The target is an ASCH domain-containing protein from Phenylobacterium sp.

Target sequence: MSEAAAQAPVQDWRSLESFAFGDSPEMADRLLGFVLAGAKTATCWSVAEGEQTHVGKRMVVRDGAGRPRAVVETTSLERMRFCDVPWAFAEAEGEGDTCLEDWRDGHQAYFTRNGGFSPDMMLWCERFRLVETTEAPSPPPCGEGSGVGVLAPAARDAQPAPAPTPPLPTLSPQGGEGSSELAR

Starting minibinder sequence: MSRREQVLEYLRENGIEPEALEEAVVVILVIREDGKILPVMARARREGDELLIDIQRIRPGAQ

The predicted pose of the binder on its target:
Amino acid sequence: MSEAAAQAPVQDWRSLESFAFGDSPEMADRLLGFVLAGAKTATCWSVAEGEQTHVGKRMVVRDGAGRPRAVVETTSLERMRFCDVPWAFAEAEGEGDTCLEDWRDGHQAYFTRNGGFSPDMMLWCERFRLVETTEAPSPPPCGEGSGVGVLAPAARDAQPAPAPTPPLPTLSPQGGEGSSELAR
Amino acid sequence: MSRREQVLEYLRENGIEPEALEEAVVVILVIREDGKILPVMARARREGDELLIDIQRIRPGAQ
């Protein structure tokens, strides 16, 4: 028999690429909580940032303190204009929007703060599933407990304080080895 | 200039002394090798004599 490969080793996720949601530690905690609760199953970003994933790719989601907390797997990836994003996708983002206009307002504000916004900007629109949790923190993983994540914990005020909008760095891209600037 | 140096320069331009900094989280725009601008979350913390800076790609979220 091949070695009992049925064990789900936690170590595999340590080499995965990672990201955090939002542009503040508080937003990262809040949106991660929605993923852990099963409510958030989609995300999007500007095509200008690169494709970043493909169907079947797994990535780690980090919390606002940078701790790895969840592994998600891409289940679909589409390009569409911001103005063409349908409510079904916005709803799958599971971020508390009650209508498409809410989603558009929030994301317009985000993109305006982070690289620029136009209604015809192209987005990568990803759907994903929660595969497992990483670390055994107080919040339980999806499916292992009626976790705190269902409850949008008292990471109160995580949304109202947008991250500072820095002026653009004046440094030329030095190839901070663009290939790895977020990989580590 | 490295990603670390971009973060340090941002901190100084915003009045934050890296030498005295114990811990901070900031969101900055870095310039990639291809000239594109990418928002990242930089988490700085002091460890011994050295300030460690972890740079994390971010994805949009609703307000």

All structures and outcomes below are computed predictions, untested by experiment.

Problem: What happens when the starting binder receives R59M in its third strand and P60I in the loop that follows?

Solution: The variant ranks far lower, and the starting design remains the reference. There, R59 lies against target F19, F21 and W45, pairs its backbone with A20 and G22, and forms a salt bridge with E126. Binder P60 nestles against target C44, W45, Y110 and F111. The variant cannot be placed reliably on the target. Losing arginine's charge, proline's rigidity or both may be responsible.

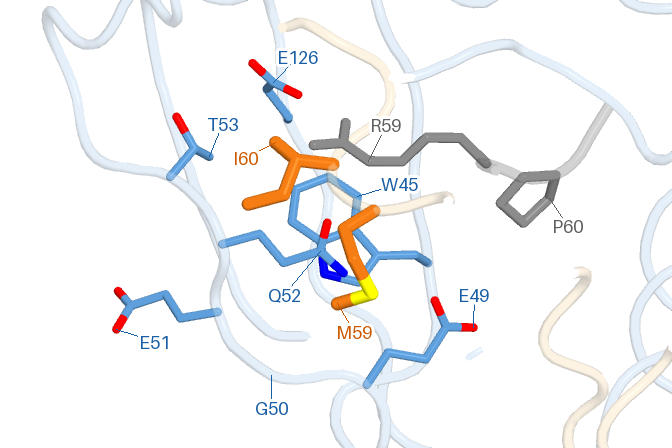
R59M and P60I overlaid on the earlier complex near target W45 and E126, with old side chains gray, new ones orange and target residues blue. These views use one predicted model apiece and draw its polar contacts as dashes; the text follows the consensus of the predictions, so the two can differ.

Problem: How does the binder fare with Y10H in its helix and V27N in its first strand?

Solution: It ranks higher and becomes the reference. N27 keeps valine's contact with target D23, and its amide adds a hydrogen bond to target N114 as the binder shifts. Position 10 only grazes the target's proline-rich tail before and after. The new bond is the likelier explanation, although the replacements are not tested separately.

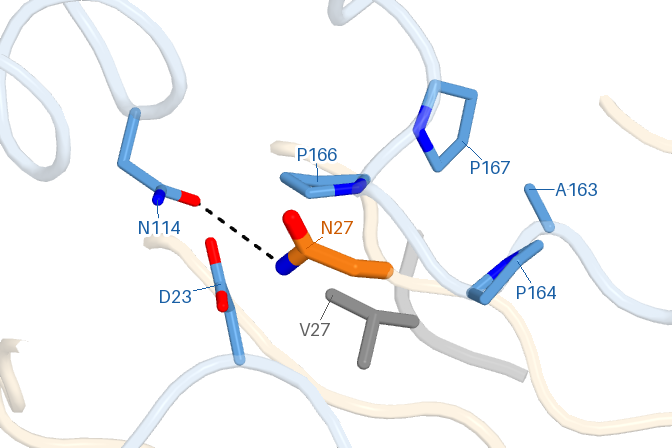
V27N with target D23 and N114.

Problem: What does N27I do at the same first-strand position?

Solution: It is predicted to weaken binding greatly, so N27 stays. Isoleucine still touches target D23, but its hydrocarbon side chain cannot hydrogen-bond to N114. The binder moves, and its K36 loses contact with target G50. This suggests that a polar link to N114 matters in the current arrangement.

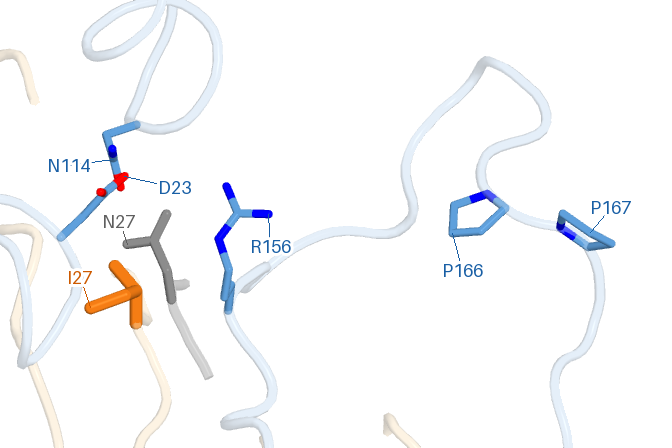
N27I with target D23 and N114.

Problem: What is the effect of combining the binder loop replacement E23Q with L29F and E33A in the first strand?

Solution: The result is a much poorer predicted binder and is set aside. In the reference, L29 rests against target N114, G115 and P169, whereas E23 only brushes target Q159 and E33 has no lasting contact. No dependable complex emerges for the variant. The larger phenylalanine may fit badly, but removing two negative charges could also contribute.

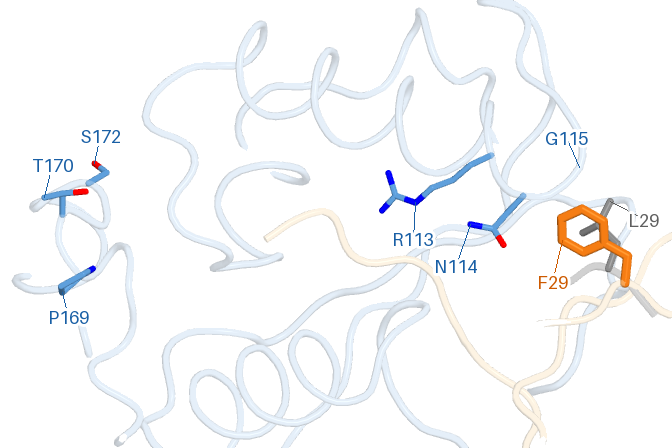
L29F with target N114, G115 and P169.

Problem: Where does the binder rank with L29V in its first strand and D54N and R57Y in its third?

Solution: It ranks far below the reference, which is kept. Valine shortens the side chain that meets target N114, G115 and P169, and asparagine neutralizes the one that hydrogen-bonds to target S180. Tyrosine replaces a flexible arginine that bonds to target Q52 and pairs its backbone with A20. The variant's placement is too uncertain to show which change matters.

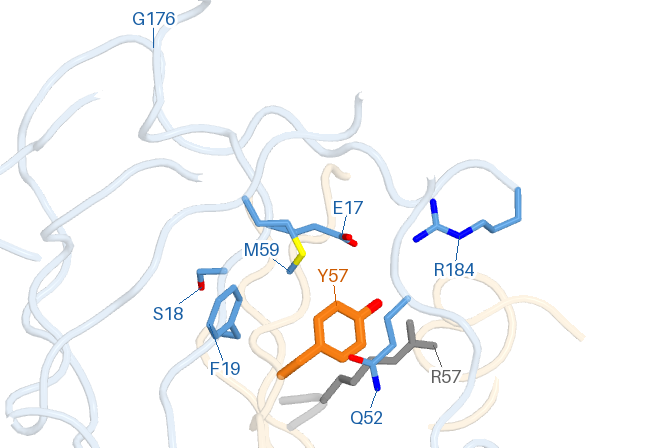
R57Y with target S18, F19 and Q52.

Problem: How do Q56K and R59Y, both in the binder's third strand, affect the prediction?

Solution: Predicted binding weakens sharply, and neither is retained. Reference Q56 touches target F19 and hydrogen-bonds to R62 and the S18 backbone. Binder R59 lies along target F19, F21 and W45 and here bonds to Q52. The variant has no trustworthy bound arrangement. Plausibly, lysine is repelled by target R62, or a rigid tyrosine cannot follow arginine's path past the aromatic rings.

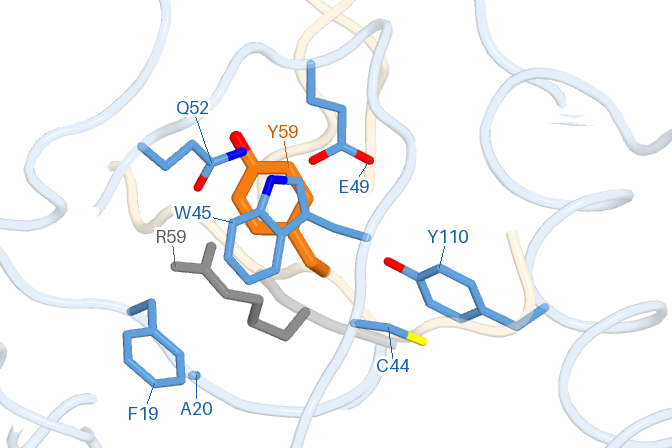
R59Y overlaid on the earlier complex, with target F19, W45 and Q52.

Problem: What follows from R32N in the binder's first strand?

Solution: This is a better predicted binder and the new reference. R32 only skims target E49 and G175, and the shorter, neutral N32 makes no persistent contact. The binder settles differently, but the contacts do not explain the gain.

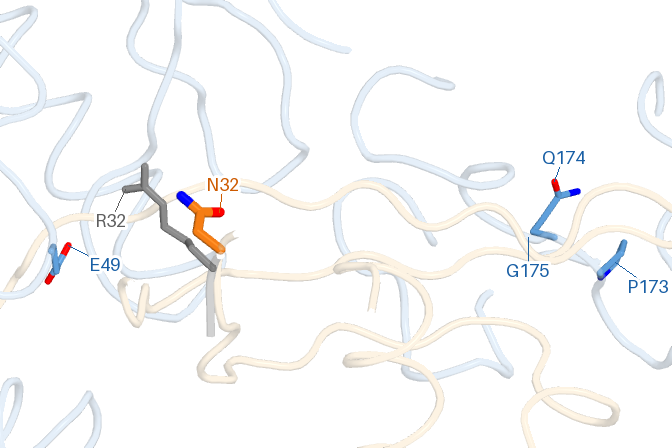
R32N with target E49 and G175.

Problem: How does I28S, also in the binder's first strand, compare with the reference?

Solution: The replacement is predicted to strengthen binding and is carried forward. I28 has no stable target partner, whereas serine hydrogen-bonds to target N114 and the backbone of R113. A small hydroxyl side chain appears to suit this polar patch.

The binder also repositions. Its N27 gives up the bond to target N114 and gains contact with S24, while its L29 leaves target N114 and G115. Binder V30 now meets N114, and binder I37 pairs its backbone with target A48. The benefit may come partly from this wider rearrangement.

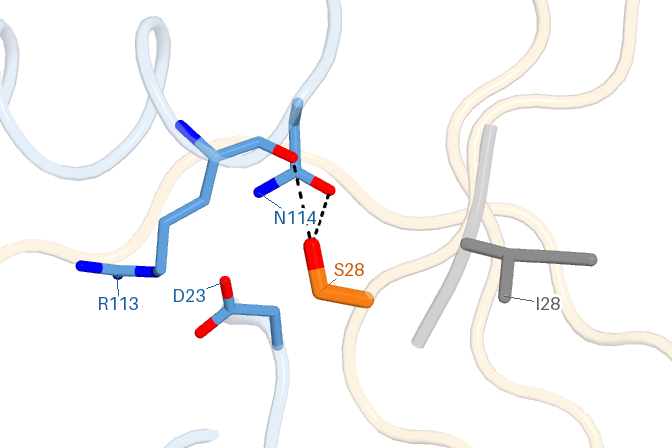
I28S with target D23, R113 and N114, the old binder overlaid on the new complex.

Problem: What comes of A24G in a binder loop together with Q56M and R57N in the third strand?

Solution: The variant ranks much lower and is dropped. In the reference, A24 makes no regular contact, Q56 sits against target F19 and A20, and R57 touches target Q52 while pairing with the A20 backbone. The new contacts cannot be assigned with confidence. Glycine may loosen the loop, methionine removes a polar amide, and asparagine generally favors strands less than arginine does, but no single cause is isolated.

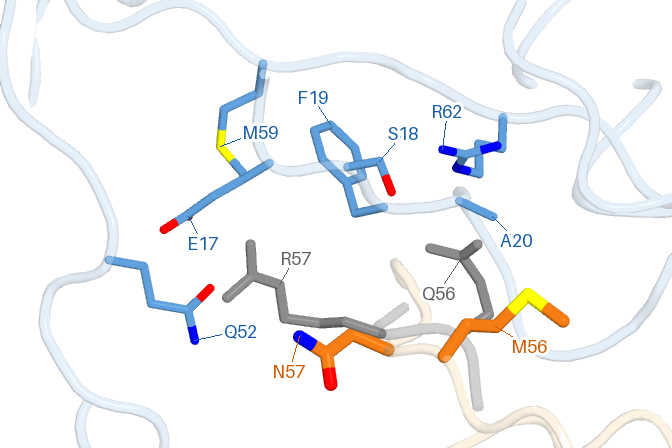
R57N and Q56M overlaid on the earlier complex, with target F19, A20, Q52 and R62.

Problem: What does the binder loop replacement I16L do?

Solution: The ranking is essentially unchanged, so the reference keeps I16. Isoleucine has no consistent contact, and leucine just reaches target P169. As the binder shifts, its Q56 gains contact with target R62, and its P60 trades target W45 for H107. Exchanging similar side chains at the margin of the interface seems to matter little.

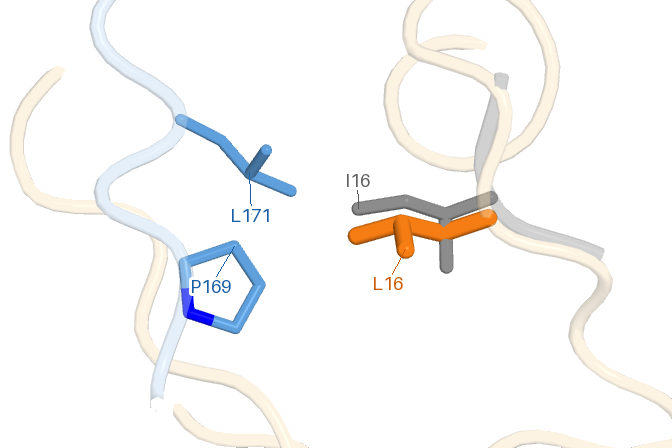
I16L with target P169 and L171, the old binder overlaid on the new complex.

Problem: How does the binder respond to R57A alone in its third strand?

Solution: It becomes a poorer predicted binder, and R57 stays. Alanine preserves the backbone bond to target A20 but loses the contact with Q52. Elsewhere, binder S28 loses its bond to target N114, and binder R43 its contact with target A65. The cost may therefore reflect the shift of the whole binder as much as the missing side chain.

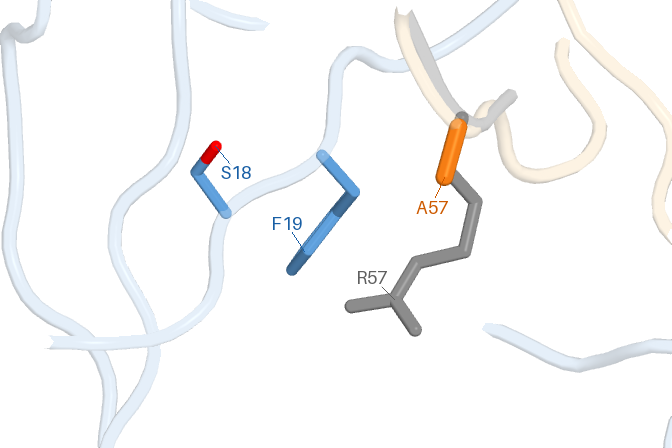
R57A with target S18 and F19, the old binder overlaid on the new complex.

Problem: What is predicted for P39G in the binder's second strand?

Solution: Binding is predicted to weaken severely, leaving the reference unchanged. The proline ring rests against target E49 and N114, and with glycine no convincing bound arrangement is found. Glycine removes the ring's contact surface and frees a constrained backbone, either of which could unsettle the interface.

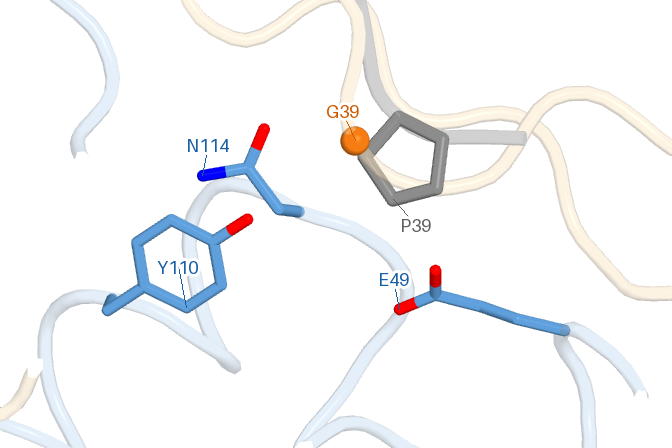
P39G overlaid on the earlier complex, with target E49, Y110 and N114.

Problem: Where does P60Y, in the loop after the binder's third strand, rank?

Solution: It ranks far lower, so P60 is retained. Proline fits closely against target C44, W45, Y110 and F111. Tyrosine, though larger, makes only glancing contacts with target F21, G22, L31, T43, C44 and Y110. Binder R59 loses target F21 and binder A62 loses target G106, and a new bond from binder Q56 to target R62 does not compensate. This aromatic pocket apparently suits a compact ring better than another bulky aromatic group.

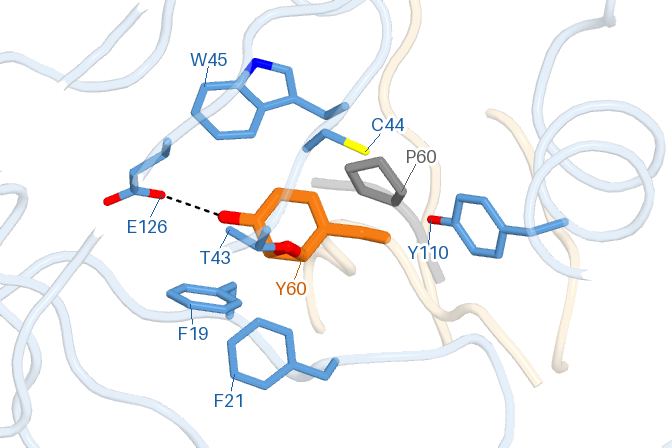
P60Y with target F21, C44, W45 and Y110.

Problem: What happens with N27V in the binder's first strand, R57P in its third and A62E in its terminal loop?

Solution: The variant ranks higher and takes over as the reference. E62 keeps alanine's backbone bond to target E95 and its contacts with G106 and H107. It adds a hydrogen bond to H107 and a backbone bond to target R30, although its charge sits near the similarly negative target E95 and D97.

Binder P57 loses target Q52 but retains the backbone bond to A20, which proline can accept through its carbonyl. Alanine also loses Q52 and ranks lower, so proline's rigidity may help, or the other replacements may offset a cost.

Binder V27 no longer touches target D23 or S24. Asparagine here has already lost its bond to target N114, which may explain why replacing it is now tolerated. Binder S28 exchanges its bonds to target R113 and N114 for contact with D23, binder V26 meets target P25, and binder Q56 bonds to target S18. No one replacement can be given the credit.

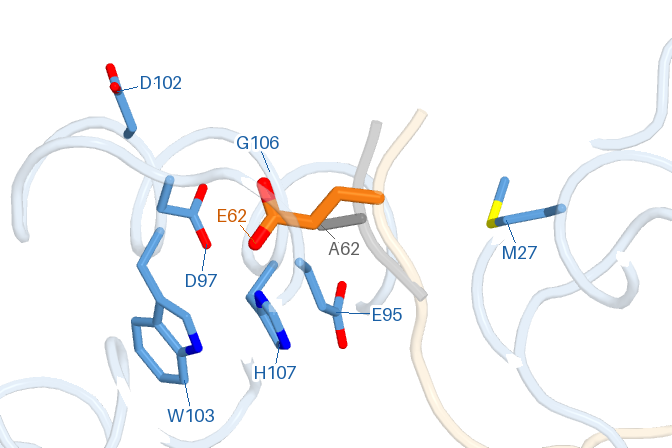
A62E with target E95, D97, G106 and H107, the old binder overlaid on the new complex.

Problem: How do I37R in the binder's second strand and I58H in its third fare together?

Solution: They give a far poorer predicted binder and are not adopted. R37 keeps the backbone bond to target A48 but loses isoleucine's packing against A48 and E49. H58 retains the contacts with target G22, D23 and Y110 and even adds hydrogen bonding to Y110 as the binder shifts. Lost packing, or the cost of partly burying a polar histidine, may outweigh the added bonds.

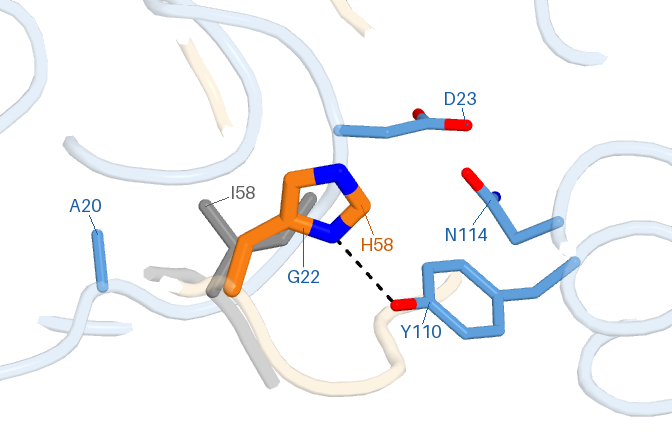
I58H with target G22, D23 and Y110.

The best design overall carries Y10H, I28S, R32N, R57P and A62E, with position 27 back at valine. It ranks far higher than the start, and its interface is predicted with confidence.

Final sequence: MSRREQVLEHLRENGIEPEALEEAVVVSLVINEDGKILPVMARARREGDELLIDIQPIRPGEQ

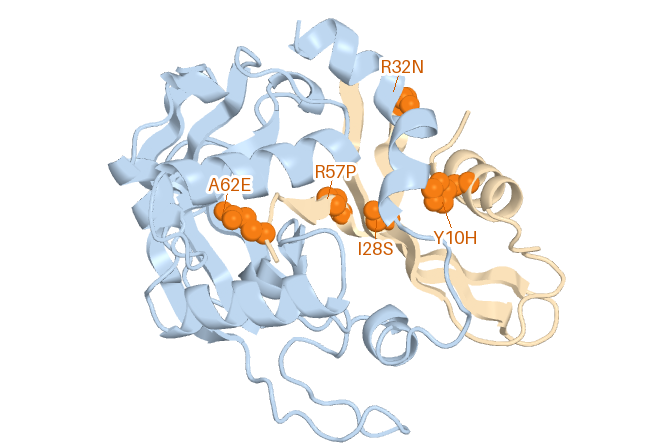
The final complex, with the target pale blue, the binder pale orange and side chains that differ from the start as orange spheres.

Against this target, the predictions favor a binder strand whose backbone pairs with target A20 and G22 through positions 57 and 59. Along it, they favor glutamine at 56 for target S18 and R62, isoleucine at 58 against target Y110, and a long, positive arginine at 59 that crosses target F19, F21 and W45 to reach E126. These side-chain preferences are inferred from contacts and combined replacements. Single replacements give firmer support for compact prolines at 60, in the target's aromatic pocket, and at 39, against target E49 and N114.

Around this core, the favored design has a small polar serine at 28, asparagine rather than arginine at 32, and hydrophobic side chains at 37, beside target A48 and E49, and at 26 and 41, beside target P25. Binder R43 bonds to the backbone of target G64, and binder E62 to target H107. The predictions argue against tyrosine at 60, glycine at 39, alanine at 57, and combinations that remove R59 or trade the isoleucines at 37 and 58 for polar residues, even when new hydrogen bonds form.